Engineering a nanobody against Escherichia coli YrdB

A tryptophan near the C-terminus of YrdB, an uncharacterized protein from Escherichia coli, marked the site studied here. It lay in a loop beside a proline and a helical surface rich in acidic side chains.

Target sequence: MNQAIQFPDREEWDENKKCVCFPALVNGMQLTCAISGESLAYRFTGDTPEQWLASFRQHRWDLEEEAENLIQEQSEDDQGWVWLP

Starting nanobody: EVQLLESGGGEVQPGGSLRLSCAASGFTFSDSYMSWYRQAPGKQREWVSVISTKGRTYYAESVKGRFTISRDNAKNTLYLQMSSLRAEDTAVYYCAKVEFGGSGPPSYYWGQGTLVTVKP

Predicted complex (target, then binder):
């Protein structure tokens, strides 16, 4: 139930998956969290990867909290990634 | 097939309240993330709120404290209680089922929308 979840201060645009991805350390093991450019546009507007990265950075605290809750609900995809809606 | 039917839209004065409903069928409602989006004339569709399978809720900053998303899994129904409505809340409101795929970003199934008009 209680997991040690930490978010390093790193993020990057993944051109293949069209998302901002960011790591989470769950009990010392890394997994990838992601939010698509489309979702960032719906949430905060923006039309480019640079704008979506800026939106992620501006709202990082809230997005990481959401990701933490998704990790606690064990909502990983088939590749072990956690996607924010 | 996934079907989402919104209702409860209408005209309201500023400061007023409305409750939107979304009747869902064709999938296991209780296993799905459900969300509200809206689209004002001439603007892009924007996210309003999402509710998880366990009832955790998240809101766009512009609606926090005024809107409440909820779900009734026994009735396969998603709700949006809107209060303190403002002119800028005027939009077509869409119910969405969030589809988490096997890999890659989630996709969405959309309802047809219900119009909310807040008179200036």
């Amino acid at each position: 139930m209680n997991q040690a979840i930490q978010f390093p201060d790193r993020e990057e645009w993944d051109e293949n998956k069209k998302c901002v991805c960011f790591p989470a350390l769950v009990n010392g093991m890394q997994l990838t969290c992601a939010i698509s450019g489309e979702s960032l546009a719906y949430r905060f507007t923006g039309d480019t990867p640079e704008q979506w990265l800026a939106s992620f950075r501006q709202h990082r605290w809230d997005l990481e909290e959401e990701a933490e809750n998704l990790i606690q609900e064990q909502s990983e995809d088939d590749q072990g990634w956690v996607w924010l809606p | 097939e996934v079907q989402l039917l919104e209702s409860g839209g209408g005209e309201v004065q500023p400061g007023g309240s409305l409750r939107l409903s979304c009747a869902a069928s064709g999938f296991t409602f209780s296993d799905s993330y459900m969300s509200w989006y809206r689209q004002a004339p001439g603007k892009q569709r924007e996210w309003v709120s999402v509710i998880s399978t366990k009832g955790r809720t998240y809101y766009a900053e512009s609606v926090k404290g005024r809107f409440t998303i909820s779900r009734d899994n026994a009735k396969n129904t998603l709700y949006l209680q809107m209060s303190s409505l403002r002119a800028e809340d005027t939009a077509v409101y869409y119910c969405a089922k969030v589809e988490f795929g096997g890999s890659g970003p989630p996709s969405y199934y959309w309802g047809q929308g219900t119009l909310v008009t807040v008179k200036p």

All structures and outcomes below were predicted by computation, and none was checked by experiment. Residues are numbered sequentially along each chain, not by an antibody scheme.

The binder's third complementarity-determining region, CDR3, initially covered target Trp83 and Pro85. CDR1 and CDR2 met the target helix bearing Glu66, Asn69 and Glu73, while the framework gathered around target Tyr42. Each round mutated the best binder so far, called the template.

Round 1 changed serine 103 to histidine in CDR3, where the serine grazed target Asp77 and Gln79. Predicted affinity was essentially unaltered, and the template was kept. The histidine rested against Gln79, a contact that apparently added little.

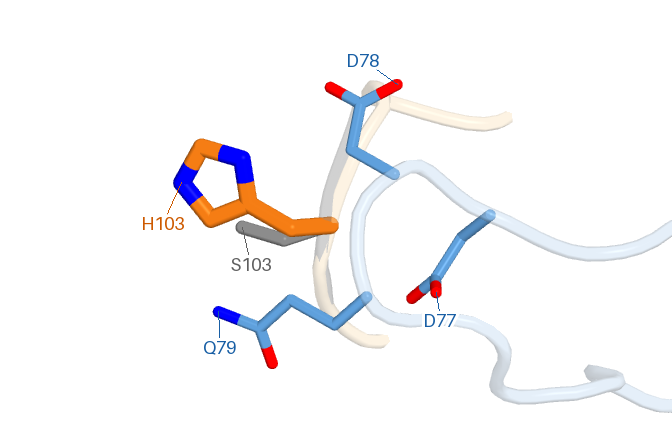
Serine 103 to histidine near target Asp77, Asp78 and Gln79, with the old side chain gray, the new one orange and target residues blue. Only one of the repeated predictions is pictured each time, with dashes for its possible hydrogen bonds; the description keeps to bonds found in a majority of the models.

Round 2 changed proline 105 to glycine in CDR3, where the proline lay against target Trp83. Predicted recognition was poorer than in the template. Glycine scarcely reached Trp83, and binder Gly104 lost its hydrogen bond to that residue. The proline ring probably supplied both contact surface and loop stiffness.

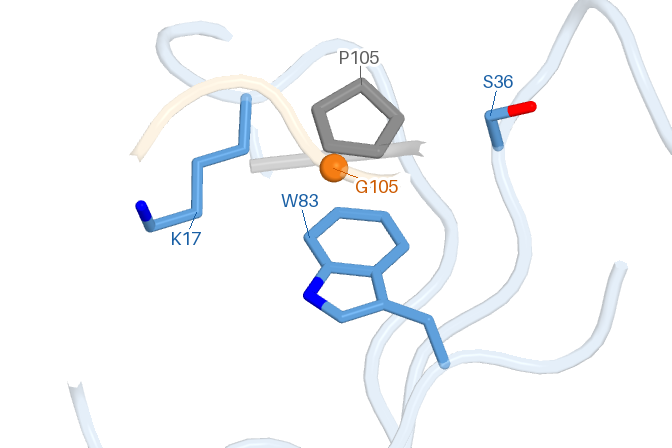
Proline 105 to glycine, with target Lys17, Ser36 and Trp83.

Round 3 combined threonine 57 to alanine in CDR2 with phenylalanine 100 to tyrosine in CDR3. The threonine had no lasting target contact, while the phenylalanine touched target Trp83 and Pro85. Set against the template, the variant was superior in predicted binding and replaced it. Ala57 made no lasting contact either, whereas Tyr100 stayed against Trp83 and hydrogen-bonded to its backbone. Neither mutation was tried alone, so the credit could not be divided.

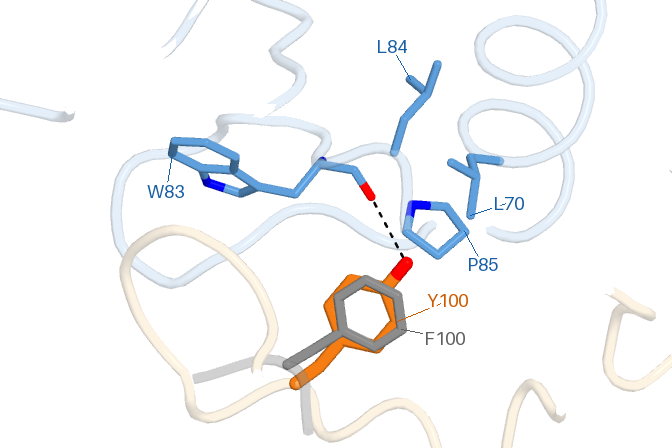
Phenylalanine 100 to tyrosine, with target Leu70, Trp83, Leu84 and Pro85.

Round 4 changed tyrosine 100 to lysine, removing the ring and hydroxyl that met target Trp83. This yielded a binder predicted to grip about as firmly, and Tyr100 stayed. Lysine reached target Asp77 and hydrogen-bonded to the backbone of target Glu76, so a positive charge in acidic surroundings may have offset the lost contacts.

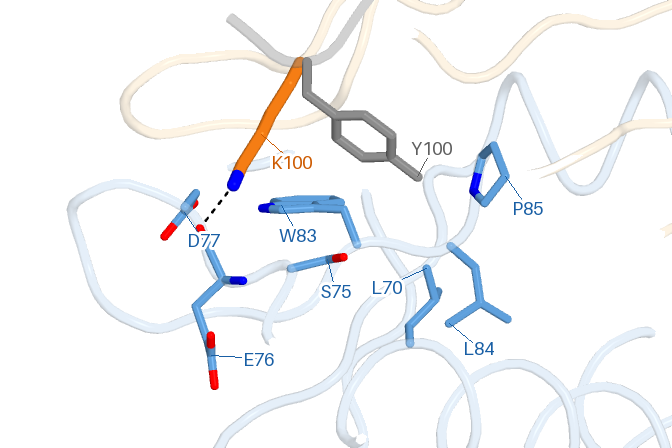
Tyrosine 100 to lysine, with target Glu76, Asp77 and Trp83.

Round 5 changed tyrosine 108 to aspartate in CDR3, where the ring brushed target Glu38, Ser39, Tyr42 and Pro85. Predicted affinity was severely compromised. Aspartate found no stable partner, and binder Trp47 lost its packing against Tyr42. The tyrosine may have supported neighboring contacts, or the new charge may have been repelled by Glu38.

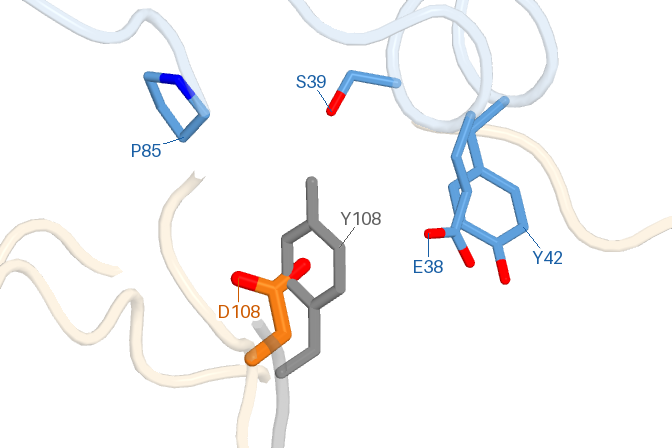
Tyrosine 108 to aspartate, with target Glu38, Ser39, Tyr42 and Pro85.

Round 6 changed threonine 53 to tyrosine in CDR2, where the threonine just reached target Glu73. Modelled recognition was probably poorer than in the template. Tyrosine leaned on Glu73 and hydrogen-bonded to its backbone, but binder Tyr33 lost contact with target Pro85, suggesting that the added bulk had a cost elsewhere.

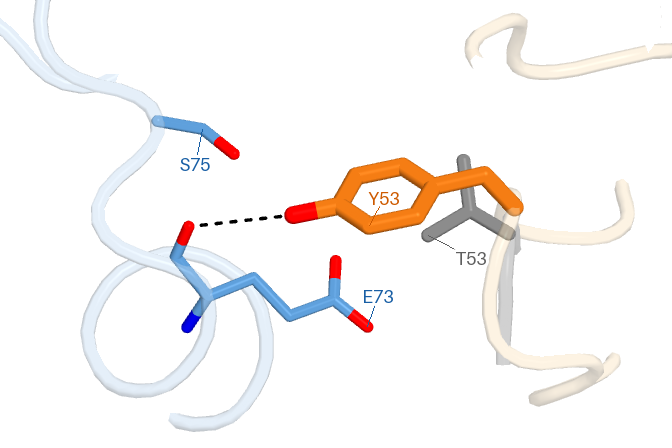
Threonine 53 to tyrosine, with target Glu73 and Ser75.

Round 7 changed threonine 53 to proline, at the same light contact with target Glu73. Computed binding was indistinguishable from that of the template, which was retained. Proline made no persistent target contact, so the threonine's touch seemed dispensable.

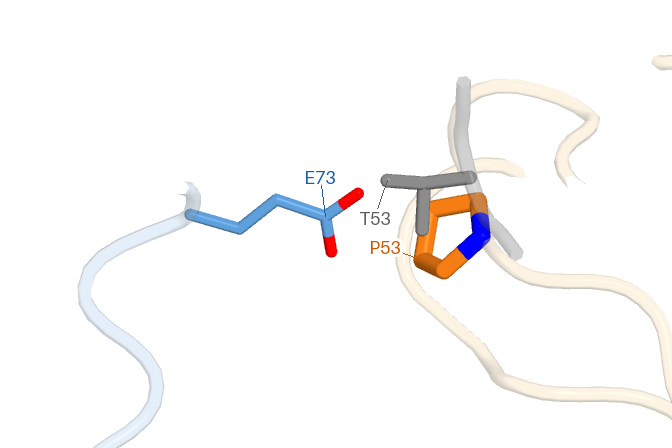
Threonine 53 to proline, with target Glu73.

Round 8 paired phenylalanine 29 to valine in CDR1 with valine 98 to isoleucine in CDR3. Phe29 had no regular target partner, while Val98 sat against target Pro85. The resulting binder was predicted to grip far less firmly. Its pose shifted, Ile98 only skimmed Pro85, and hydrogen bonds to target Asn69 and Glu73 were lost. The larger isoleucine may have fitted badly, although either mutation could have contributed.

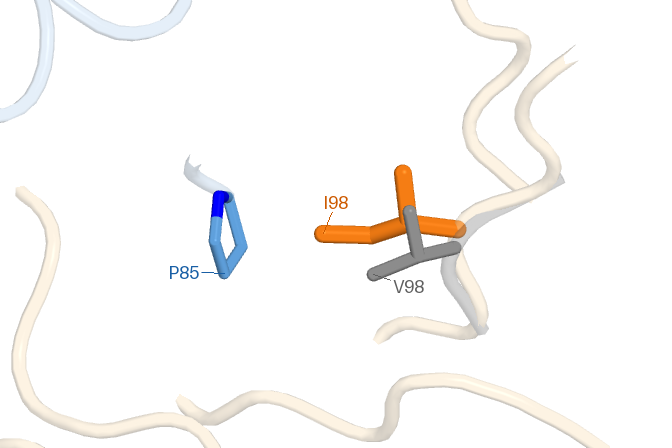
Valine 98 to isoleucine, with target Pro85.

Round 9 combined tyrosine 58 to leucine in CDR2 with glycine 102 to asparagine in CDR3. The tyrosine lay on target Glu66 and hydrogen-bonded to target Asn69, while the glycine bonded backbone to backbone with target Asp78. Predicted affinity was compromised. Leu58 kept only the Glu66 contact, and Asn102 preserved the backbone bond. Losing either the broad ring or glycine's conformational freedom could have been responsible.

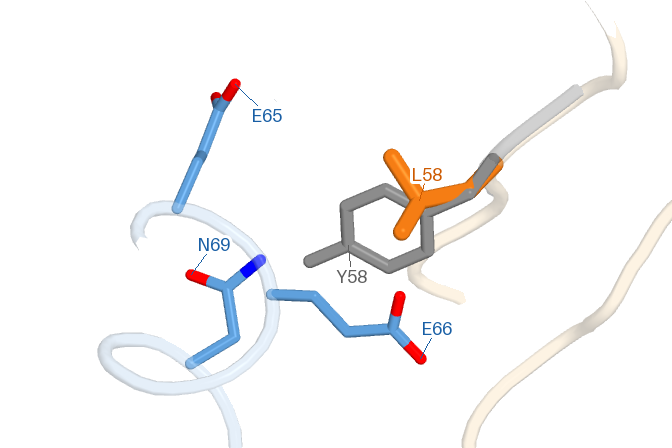
Tyrosine 58 to leucine, with target Glu65, Glu66 and Asn69.

Round 10 changed serine 52 to asparagine in CDR2, where the serine lightly touched target Glu73. Predicted recognition was poorer than in the template. Asparagine hydrogen-bonded to Glu73, but binder Lys54 no longer lay against that glutamate. The new bond perhaps failed to repay the disturbed packing.

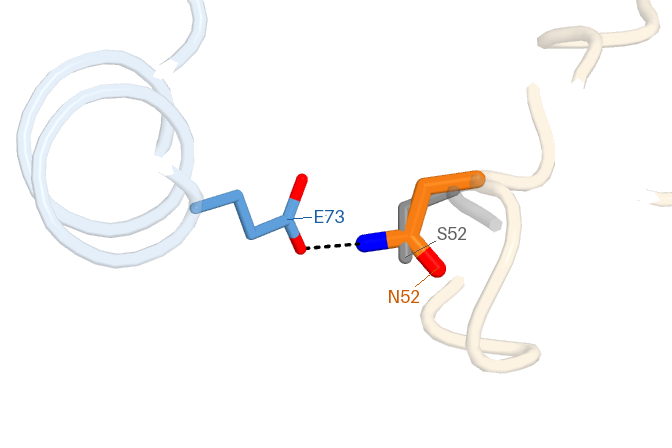
Serine 52 to asparagine, with target Glu73.

Round 11 tested phenalylanine 29 to valine alone, at a position without sustained target contact. Compared with the template, its computed binding was inferior. Valine also stayed clear of the target, yet contacts elsewhere with target Tyr42, Asp62 and Pro85 disappeared. This phenylalanine usually packs within a nanobody's fold, so it probably braced CDR1. The milder loss than in round 8 suggested that Ile98 had done additional harm.

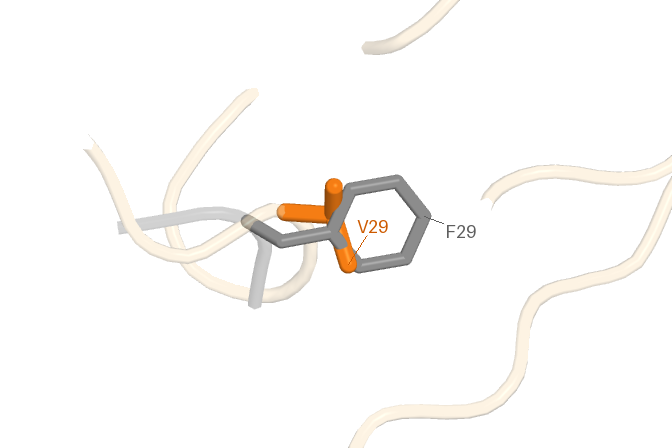
Phenylalanine 29 to valine, with no target residue near enough to be drawn.

Round 12 joined glycine 102 to tyrosine with proline 105 to leucine, at the CDR3 contacts with target Asp78 and Trp83. The pair yielded a binder expected to grip far less firmly. It could not be placed reliably on the target, so no contacts could explain the loss.

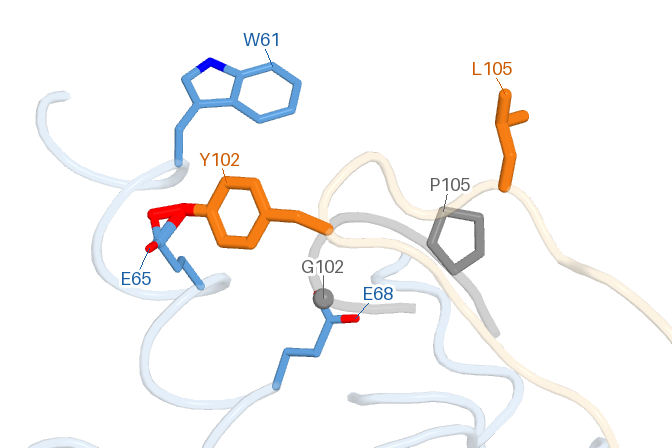
Glycine 102 to tyrosine and proline 105 to leucine, with target Trp61, Glu65 and Glu68.

Round 13 changed tyrosine 100 to leucine, again removing the ring and hydrogen bond at target Trp83. Predicted affinity was about unaltered, and the template stood. Leucine settled against target Pro85 instead. Together with the lysine result, this suggested that other contacts could substitute for the tyrosine's.

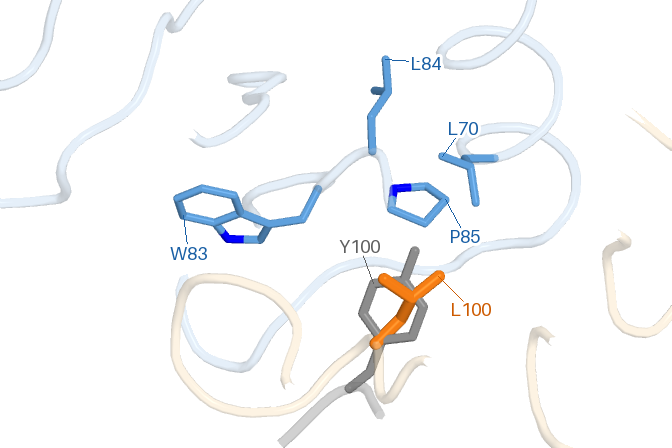
Tyrosine 100 to leucine, with target Leu70, Trp83, Leu84 and Pro85.

Round 14 combined glycine 102 to arginine with tyrosine 108 to aspartate. The glycine bonded to the backbone of target Asp78, and the tyrosine grazed target Glu38, Ser39, Tyr42 and Pro85. Modelled recognition was far poorer than in the template, and no dependable arrangement of the complex emerged. Asp108 alone had already been very damaging, so the arginine's effect remained unknown.

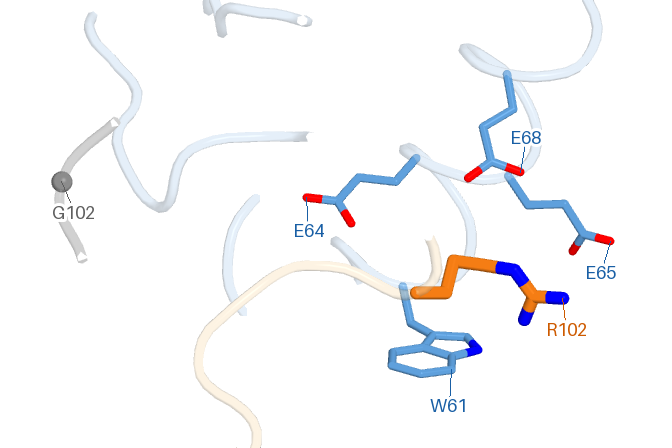
Glycine 102 to arginine, with target Trp61, Glu64, Glu65 and Glu68.

Round 15 changed lysine 54 to leucine in CDR2, where the lysine lay against target Glu73. Set against the template, the variant was slightly superior in predicted binding and was carried forward. Leucine kept the same contact. Since the lysine had formed no salt bridge there, hydrocarbon packing probably mattered more than charge.

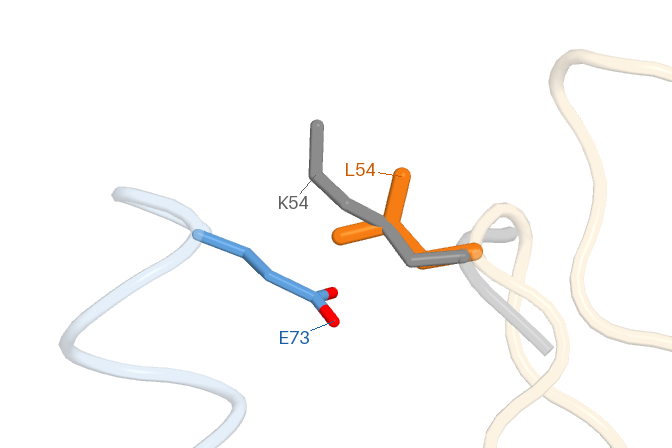
Lysine 54 to leucine, with target Glu73.

Round 16 changed tyrosine 58 to phenylalanine, keeping the ring that touched target Glu66 but removing the hydroxyl available to target Asn69. This binder was predicted to grip slightly more firmly and became the template. Phe58 lay across target Glu65, Glu66 and Asn69. Broad aromatic contact with the helix thus seemed more useful than the hydrogen bond to Asn69, consistent with round 9.

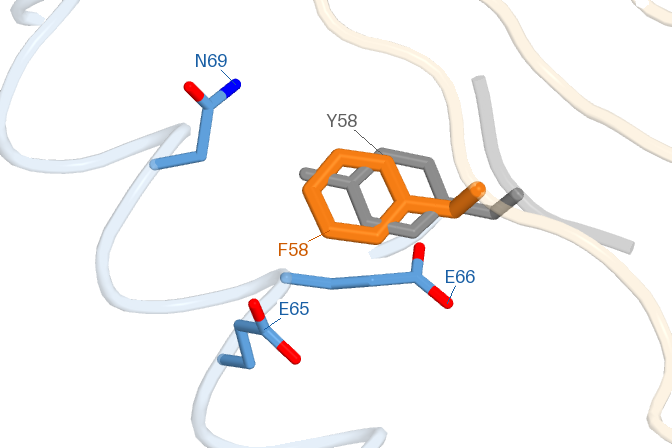
Tyrosine 58 to phenylalanine, with target Glu65, Glu66 and Asn69.

Round 17 repeated proline 105 to glycine in the updated template, where the proline still rested on target Trp83. Predicted affinity was severely compromised. Glycine only brushed target Lys17, Ser36 and Trp83, and CDR3 lost hydrogen bonds to target Asp77, Asp78 and Trp83. As in round 2, the proline appeared to hold the loop in shape.

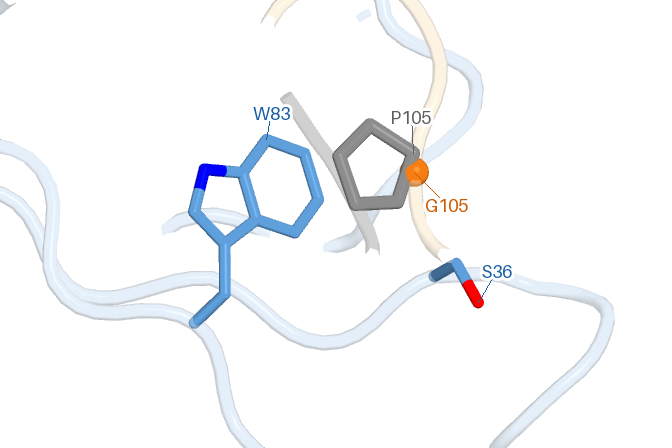
Proline 105 to glycine, with target Ser36 and Trp83.

Round 18 changed proline 106 to tyrosine, at another CDR3 contact with target Trp83. Computed recognition was far poorer than in the template. Tyrosine touched target Ser36, Trp83 and Pro85 and hydrogen-bonded to the target backbone at Ser36 and Leu84. However, binder Val98, Tyr100 and Gly102 each lost an established interaction, so the large ring probably gained its contacts by distorting the loop.

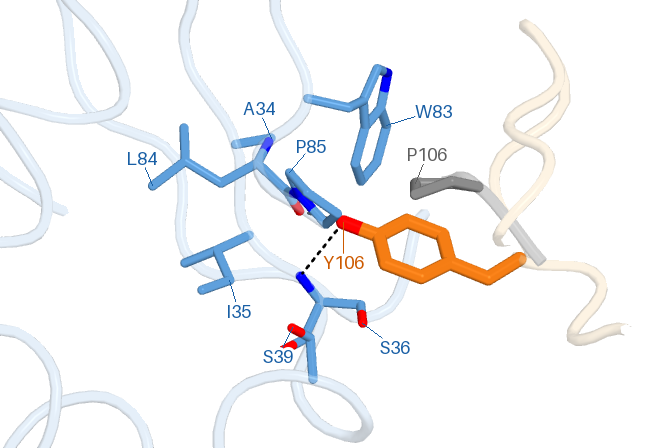
Proline 106 to tyrosine, with target Ser36, Trp83, Leu84 and Pro85.

Round 19 changed glycine 104 to tryptophan in CDR3, where the glycine backbone hydrogen-bonded to target Asp77 and Trp83. Predicted binding was far inferior to that of the template. The complex was too uncertain to interpret, but a bulky side chain plausibly prevented the backbone's close approach.

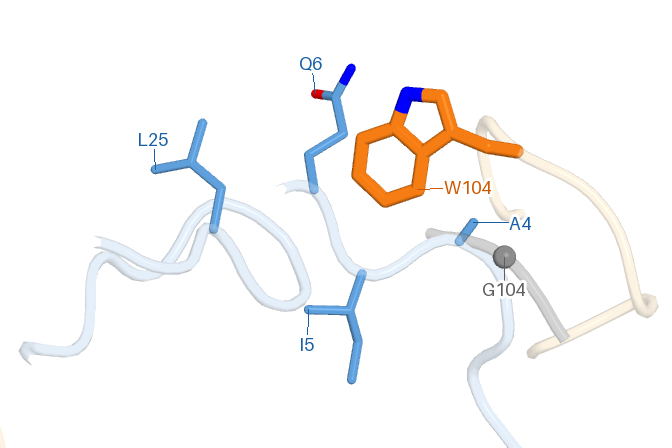
Glycine 104 to tryptophan, with target Ala4, Ile5, Gln6 and Leu25.

The best design was the template from round 16, which carried threonine 57 to alanine, phenylalanine 100 to tyrosine, lysine 54 to leucine and tyrosine 58 to phenylalanine. Its interface was modelled with confidence, and its predicted binding was far better than that of the starting nanobody.

Final sequence: EVQLLESGGGEVQPGGSLRLSCAASGFTFSDSYMSWYRQAPGKQREWVSVISTLGRAFYAESVKGRFTISRDNAKNTLYLQMSSLRAEDTAVYYCAKVEYGGSGPPSYYWGQGTLVTVKP

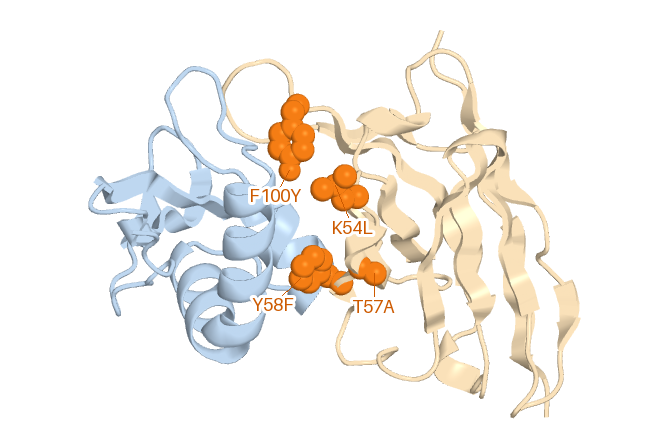
The final complex, with the target pale blue, the binder pale orange and side chains that differ from the start as orange spheres.

The predictions favored a precisely shaped CDR3 around target Trp83 and Pro85. Binder Pro105 and Pro106 lay against the tryptophan, Val98 met the proline, and Gly102 and Gly104 offered backbone hydrogen bonds to the target loop. Binder position 100 was more tolerant, accepting tyrosine, lysine or leucine about equally. Along the acidic helix, the predictions preferred binder leucine at 54, phenylalanine at 58 and a small serine at 52. Other contacts came from binder residues that were never varied: Tyr33 hydrogen-bonded to target Asn69 and Glu73, Arg56 and Lys64 formed salt bridges with target Glu65 and Asp62, and framework Tyr37, Arg45, Trp47 and Trp110 surrounded target Tyr42.

The predictions disfavored loosening or enlarging the binder's glycine and proline stretch at 104 to 106, placing aspartate at 108, or shrinking Phe29. Overall, they favored modest side-chain changes that preserved existing contacts over new hydrogen bonds gained at the expense of their neighbors.